Nanobody substitutions against an archaeal 8-oxo-dGTP diphosphatase

The starting design is a nanobody (VHH) that sits against several strands and adjoining loops of its target, an archaeal 8-oxo-dGTP diphosphatase. All structures and binding changes here are computed predictions, not measurements.

Target sequence: MNFGSFIKSYPEKYLGKLFSKIFWPPPTVAVLAHGENDDVLALELDGSYRLPGGFMDEDEDLKEAARREVKEETGFEVEITQLLDVEQNGSGGPEIFFEAEVVRGDKDGSWEGKPEFIDKEEIKEKVWELKHSHIHEYLFPDD

Starting nanobody: QVQLQESGGGLVQPGGSLRLSCAASGTIDSGARMGWYRQAPGKERELVASIINENYIKYAESVEGRFTISRDNVKNTLYLQMNSLKPEDTAMYYCRDFYSGSWGQGTQVTVSS

Predicted structure:
């Protein structure tokens, strides 16, 4: 069983506590958040883009971690709409990808970059950080 | 829970204007994202415009330059000013509060020659 299959078989509110006690380093989350039908909320730094995300804290579940990371890095609040994928990152831990929609907040800068909404037509034209260079597969699954 | 009610729809000739209003039954969070959607017969509901504040206003490409979204936090009211209306703007228009998840009942806009 790979990490993706294992994680999908458990209720999300329990996965964070379980994995924070079993897997080291903790799981990471990444969030594909939309402000409009076809855009993506991303962080820009020095011409490169990434999805909001980061490590899960010890006493939160995966959706809580996703919402917290988006708010901390972008100033926007989101509602998680679905689980997109779970992959094993280069360090051997799981990375959980969520889809979400923006529901509140202002546009603020963060220590990791300036938040931007990238239109669907422009997503392939941006330079993405290596860990998120595959973002197109979620948005254009038939390409 | 916030209840939303649209008004201001109606029948108008091409090139005309309408102003839609969305009144809330209670206080809308001043940081809440608010938006207007529309749904034409046989089509999926689509986002027309959304607003958080003066620094976050977005429009669908099909209406940019013709429609203006605004909000009055004192009156707890969201507006959509629609100018240069076209037959393809004919639809049921819905107000949404993204933060509470509430939808309005809709107001019909019909643009007919």
């Amino acid at each position: 069983m790979n990490f993706g299959s294992f994680i999908k078989s458990y209720p999300e509110k329990y996965l964070g506590k379980l994995f924070s006690k079993i897997f080291w380093p903790p799981p990471t989350v990444a969030v594909l958040a939309h402000g409009e039908n076809d855009d993506v909320l991303a962080l820009e730094l020095d011409g490169s883009y990434r999805l909001p995300g980061g490590f899960m804290d010890e006493d939160e579940d995966l959706k809580e971690a996703a919402r917290r990371e988006v708010k901390e890095e972008t100033g926007f609040e989101v509602e998680i709409t679905q689980l997109l994928d779970v992959e094993q990152n280069g360090s051997g831990g799981p990375e959980i990808f969520f889809e979400a929609e923006v529901v509140r907040g202002d546009k603020d800068g963060s220590w990791e970059g300036k938040p931007e909404f990238i239109d669907k037509e422009e997503i392939k034209e941006k330079v993405w950080e290596l860990k998120h260079s595959h973002i197109h597969e979620y948005l254009f699954p038939d390409d | 829970q916030v209840q939303l009610q649209e008004s201001g729809g109606g029948l108008v000739q091409p090139g005309g204007s309408l102003r839609l209003s969305c009144a809330a039954s209670g206080t809308i969070d001043s940081g809440a994202r608010m938006g207007w959607y529309r749904q034409a017969p046989g089509k999926e509901r689509e986002l027309v415009a959304s607003i958080i504040n003066e620094n976050y206003i977005k429009y669908a490409e099909s209406v940019e330059g013709r429609f203006t979204i605004s909000r009055d936090n004192v009156k707890n009211t969201l507006y959509l000013q629609m100018n240069s209306l076209k037959p393809e703007d004919t639809a049921m228009y819905y107000c949404r509060d993204f933060y509470s998840g509430s939808w309005g009942q809709g107001t019909q806009v019909t643009v007919s020659s």

Residues are numbered sequentially along each chain, not by an antibody scheme. The binder's CDR1 forms backbone hydrogen bonds with target V103 and G105. CDR2 rests against target E36, F76 and F117, while CDR3 meets target E101, V103 and R104. Each variant is built on and compared with the best design so far, called the reference.

1. What does G31V do in CDR1, where the glycine backbone hydrogen-bonds to that of target G105? Result: Predicted affinity decreases sharply, and no reliable binding arrangement emerges. This close backbone approach may leave little room for a branched side chain.

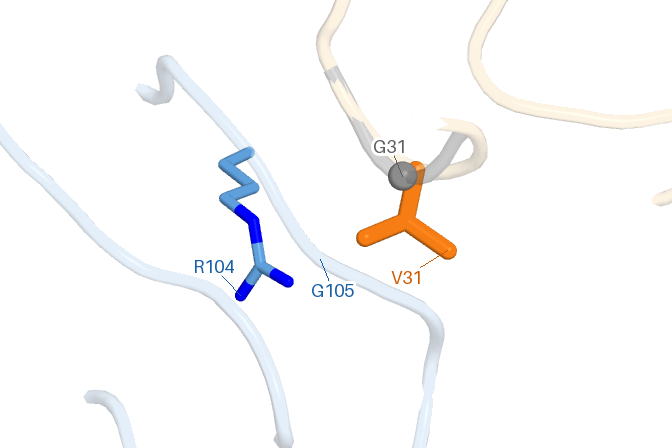
G31V near target R104 and G105, with the old residue gray, the new one orange and target residues blue. In every panel, a dashed line is a polar contact in that particular model; the text counts only contacts that most of the models share.

2. How does Y56V fare in CDR2, where the tyrosine lies against target F76 and F117? Result: The variant is far less likely to bind, by the model, and its placement is uncertain. Valine is probably too short to replace the ring on this aromatic patch.

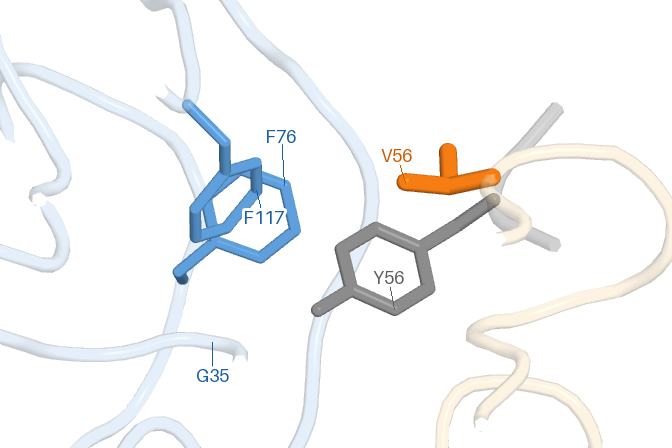
Y56V beside target G35, F76 and F117.

3. What if that tyrosine instead loses its hydroxyl through Y56F, while K58R replaces a lysine touching target E36 and F117? Result: Predicted affinity increases, making this the reference. F56 keeps the aromatic contacts and adds target G35 and V102. R58 retains the lysine's partners and forms a salt bridge with target D39. Either substitution could account for the gain.

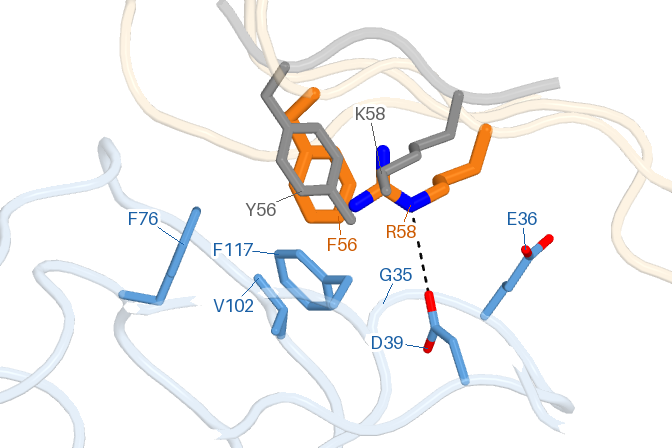
Y56F and K58R with target G35, E36, D39, F76, V102 and F117.

4. What follows from combining D29V, R96Q and F98W? Binder D29 and R96 form salt bridges with target R104 and E101, respectively, and F98 rests on target E101 and V103. Result: Predicted affinity decreases greatly, with no dependable pose. Removing two charge pairs or enlarging the ring could be responsible.

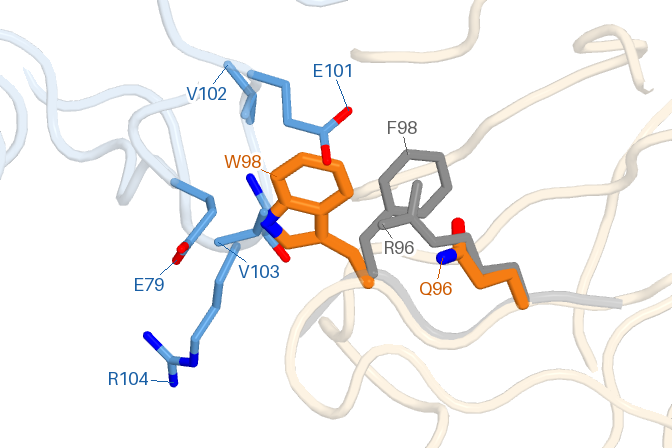
F98W and R96Q overlaid on the earlier pose, near target E79, E101, V103 and R104.

5. What does R96H do alone, replacing the CDR3 arginine paired with target E101? Result: Predicted affinity is essentially unchanged, and the reference keeps R96. Histidine makes no lasting target contact, and binder F98 loses touch with E101. The salt bridge therefore seems dispensable.

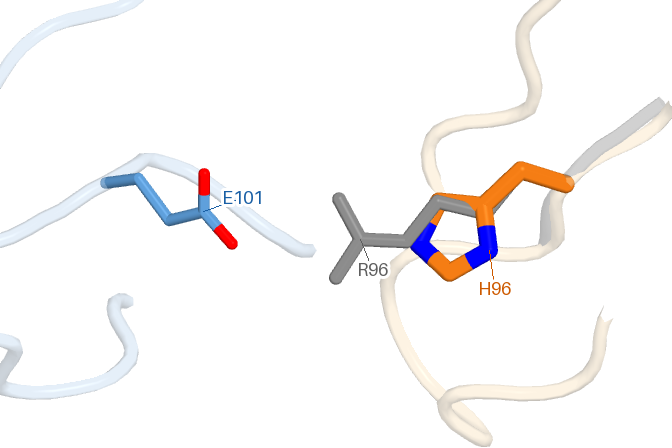
R96H beside target E101.

6. What happens with N53K and R58K, where the asparagine hydrogen-bonds to target D106 and the arginine contacts target E36, D39 and F117? Result: By the model, binding becomes much less likely, and the nanobody has no clear placement. Losing the D106 bond or the D39 salt bridge may contribute, but the two effects cannot be separated.

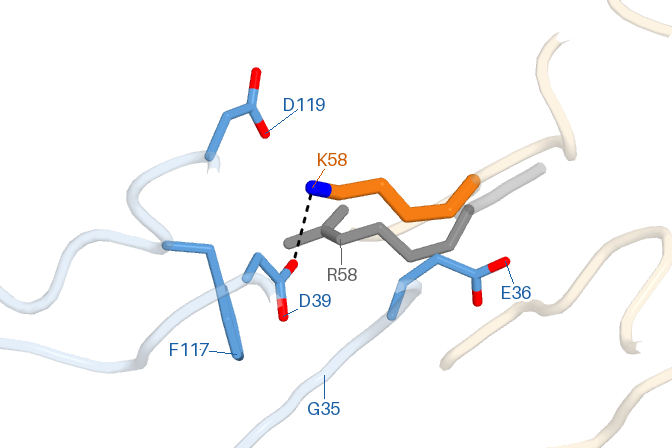
R58K near target E36, D39, F117 and D119.

7. How does I52V affect a CDR2 position nestled against target F76 and G105? Result: There is a large decrease in predicted affinity, and the complex cannot be modelled with confidence. Valine is only one carbon smaller, which suggests that isoleucine's full reach matters here.

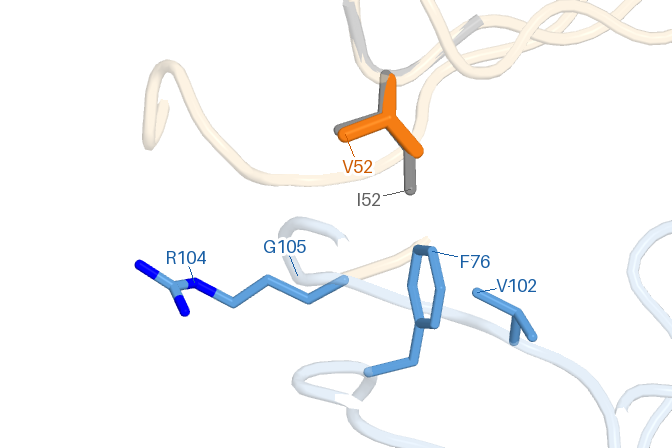
I52V overlaid on the earlier pose, with target F76, V102, R104 and G105.

8. What comes of R58G, which removes the side chain touching target E36 and F117 and pairing with D39? Result: The variant is more likely to bind, by the model, and becomes the reference. The G58 backbone hydrogen-bonds to target E36. Glycine may let that glutamate settle closer to the binder, outweighing the lost salt bridge.

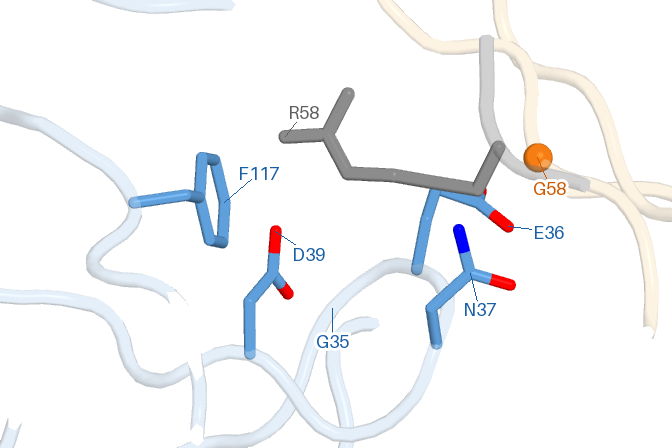
R58G with target G35, E36, N37, D39 and F117.

9. What do A32D, N53D and I57R do together? Binder A32 grazes target V103 and R104, N53 hydrogen-bonds to target D106, and I57 only brushes target E36. Result: Predicted affinity increases, and all three substitutions carry forward. D32 forms a salt bridge with R104 as binder D29 loses its own. D53 has no persistent partner, and R57 remains at the fringe of E36. The new charge pair is a plausible cause, though it is not tested alone.

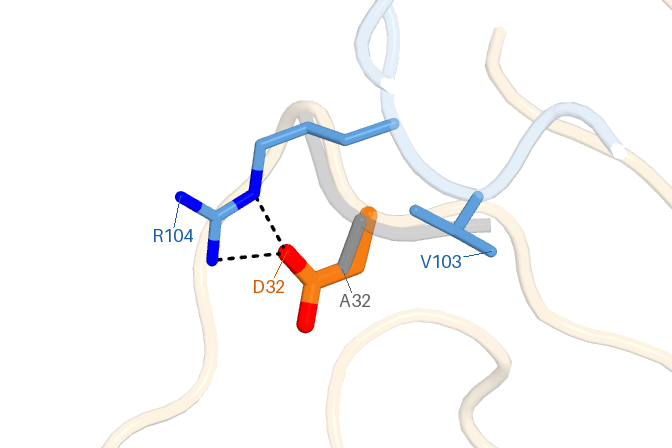
A32D beside target V103 and R104.

10. What is the effect of D32Y, which replaces the aspartate now paired with target R104? Result: Predicted affinity decreases steeply, leaving no trustworthy pose. Tyrosine lacks the negative charge that complements arginine, and its bulk may also disturb the neighbouring CDR1 backbone bonds.

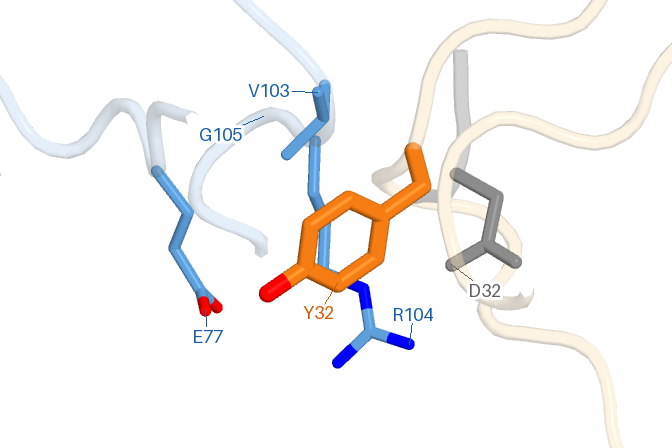
D32Y overlaid on the earlier pose, near target E77, V103, R104 and G105.

11. What if G58K restores the original lysine where the glycine backbone bonds to target E36? Result: This variant is less likely to bind, by the model. Lysine lies against E36, but the backbone bond disappears. E36 also loses its salt bridge with binder R33, its hydrogen bond with S50 and its contact with F56. Despite its complementary charge, lysine appears to displace the glutamate from this network.

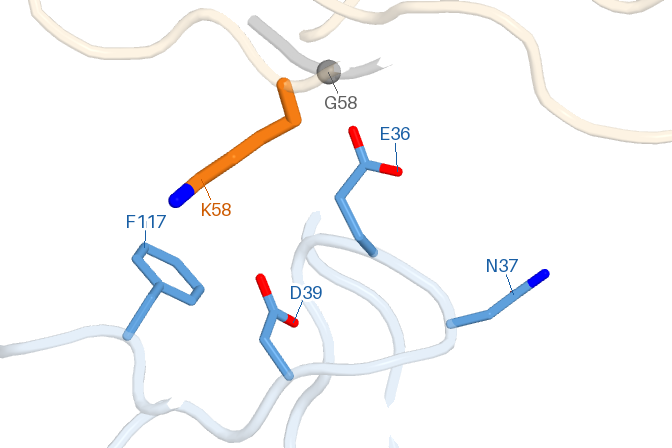
G58K with target E36, N37, D39 and F117.

12. How do F56N and G58H fare, replacing the ring that touches target G35, E36, F76, V102 and F117 and the glycine bonded to E36? Result: A large decrease in predicted affinity follows, with the binding geometry unresolved. Asparagine probably cannot cover the ring's surface, and histidine may crowd E36, but neither effect is isolated.

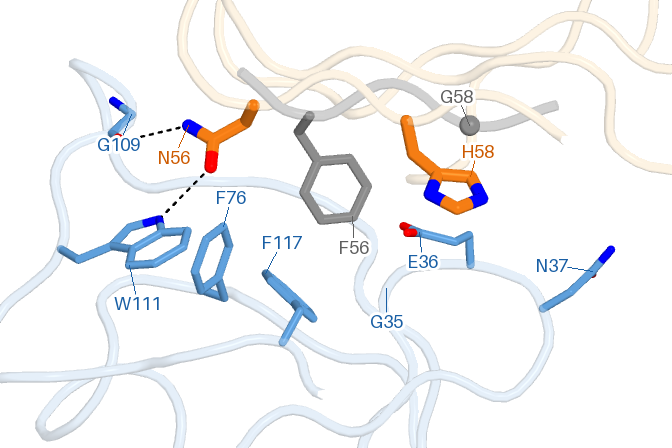
F56N and G58H near target G35, E36, F76, W111 and F117.

13. What does F56Y do, returning a hydroxyl to the ring that lies on target G35, E36, F76, V102 and F117? Result: Predicted affinity increases, and this becomes the reference. Y56 gives up F76 and V102 but hydrogen-bonds to target D39 and the E36 backbone. Binder I52 gains contacts with E36 and V102, including a backbone hydrogen bond to E36. The starting tyrosine lacks these polar bonds, so their formation may depend on intervening substitutions, perhaps the glycine at 58.

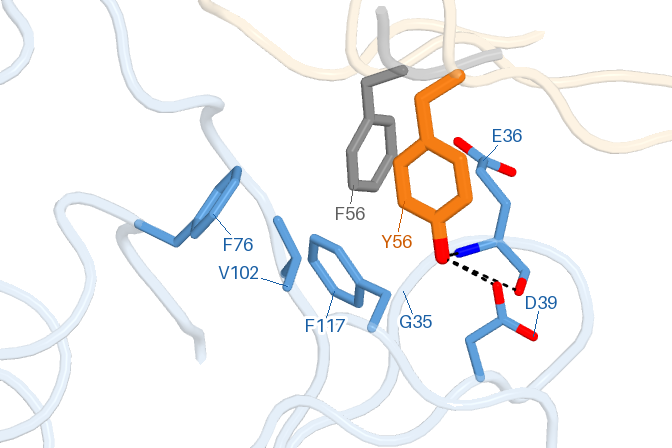
F56Y with target G35, E36, D39, F76, V102 and F117.

14. What happens when G31Q and S50R replace the glycine bonded to the target G105 backbone and the serine bonded to target E36? Result: The model makes binding far less likely and finds no convincing placement. Both substitutions put long side chains where small residues make close bonds, so crowding at either site is plausible.

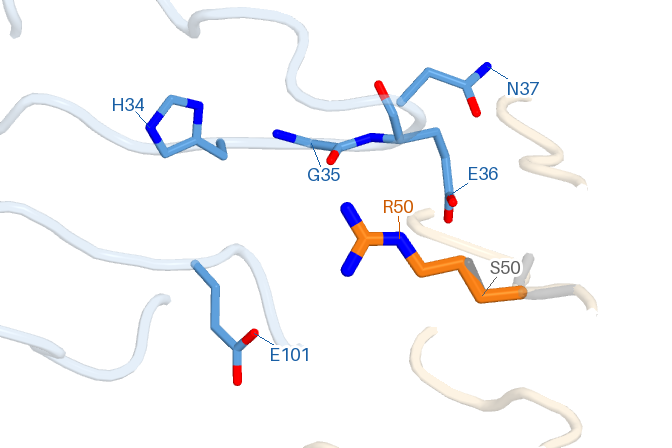
S50R overlaid on the earlier pose, near target H34, G35, E36, N37 and E101.

15. What follows from D32F, Y56H and F98Y? Binder D32 pairs with target R104, Y56 engages target G35, E36, D39 and F117, and F98 touches target E101 and V103. Result: Predicted affinity decreases greatly, and the pose is too uncertain to assign contacts. D32F resembles the unfavorable D32Y, although the other substitutions may also contribute.

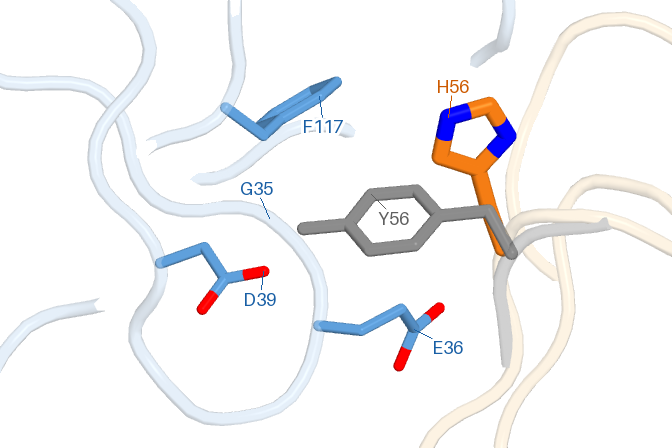
Y56H overlaid on the earlier pose, with target G35, E36, D39 and F117.

The best design overall is variant 13, which differs from the start by A32D, N53D, I57R and K58G. Its predicted affinity is far higher than the starting design's, and its interface is modelled with moderate confidence.

Final nanobody: QVQLQESGGGLVQPGGSLRLSCAASGTIDSGDRMGWYRQAPGKERELVASIIDENYRGYAESVEGRFTISRDNVKNTLYLQMNSLKPEDTAMYYCRDFYSGSWGQGTQVTVSS

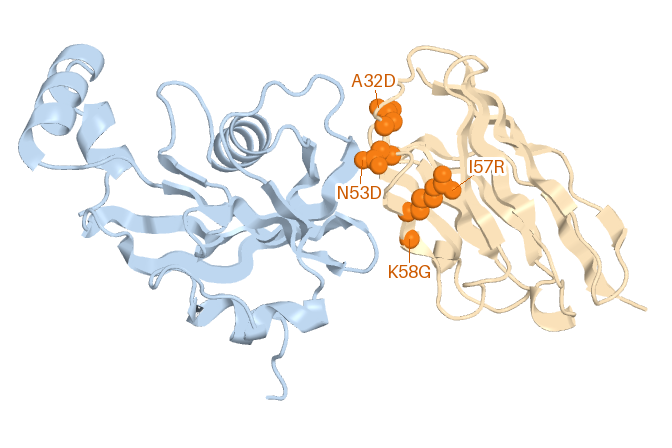
The final complex, with the target pale blue, the binder pale orange and side chains that differ from the start as orange spheres.

The predictions favor a binder that engages two parts of this target. Along target V102 to K107, binder G31 and R33 supply backbone hydrogen bonds, while acidic D32 and D29 pair with target R104 and K107, respectively. Binder F98 and Y99 add aromatic packing on target V103 and R104. Around target E36, the preferred arrangement combines the binder's positive R33, small polar S50, hydrophobic I52 and a glycine at 58. In that setting, tyrosine at 56 both covers target F117 and hydrogen-bonds to target D39.

The predictions argue against bulk at binder position 31, an aromatic ring at 32, shorter side chains at 52 or 56, and lysine in place of G58. Charge pairs seem to differ in value: those made by binder R58 and R96 can be lost without a predicted penalty, whereas the favored design keeps the D32 salt bridge and the network around target E36.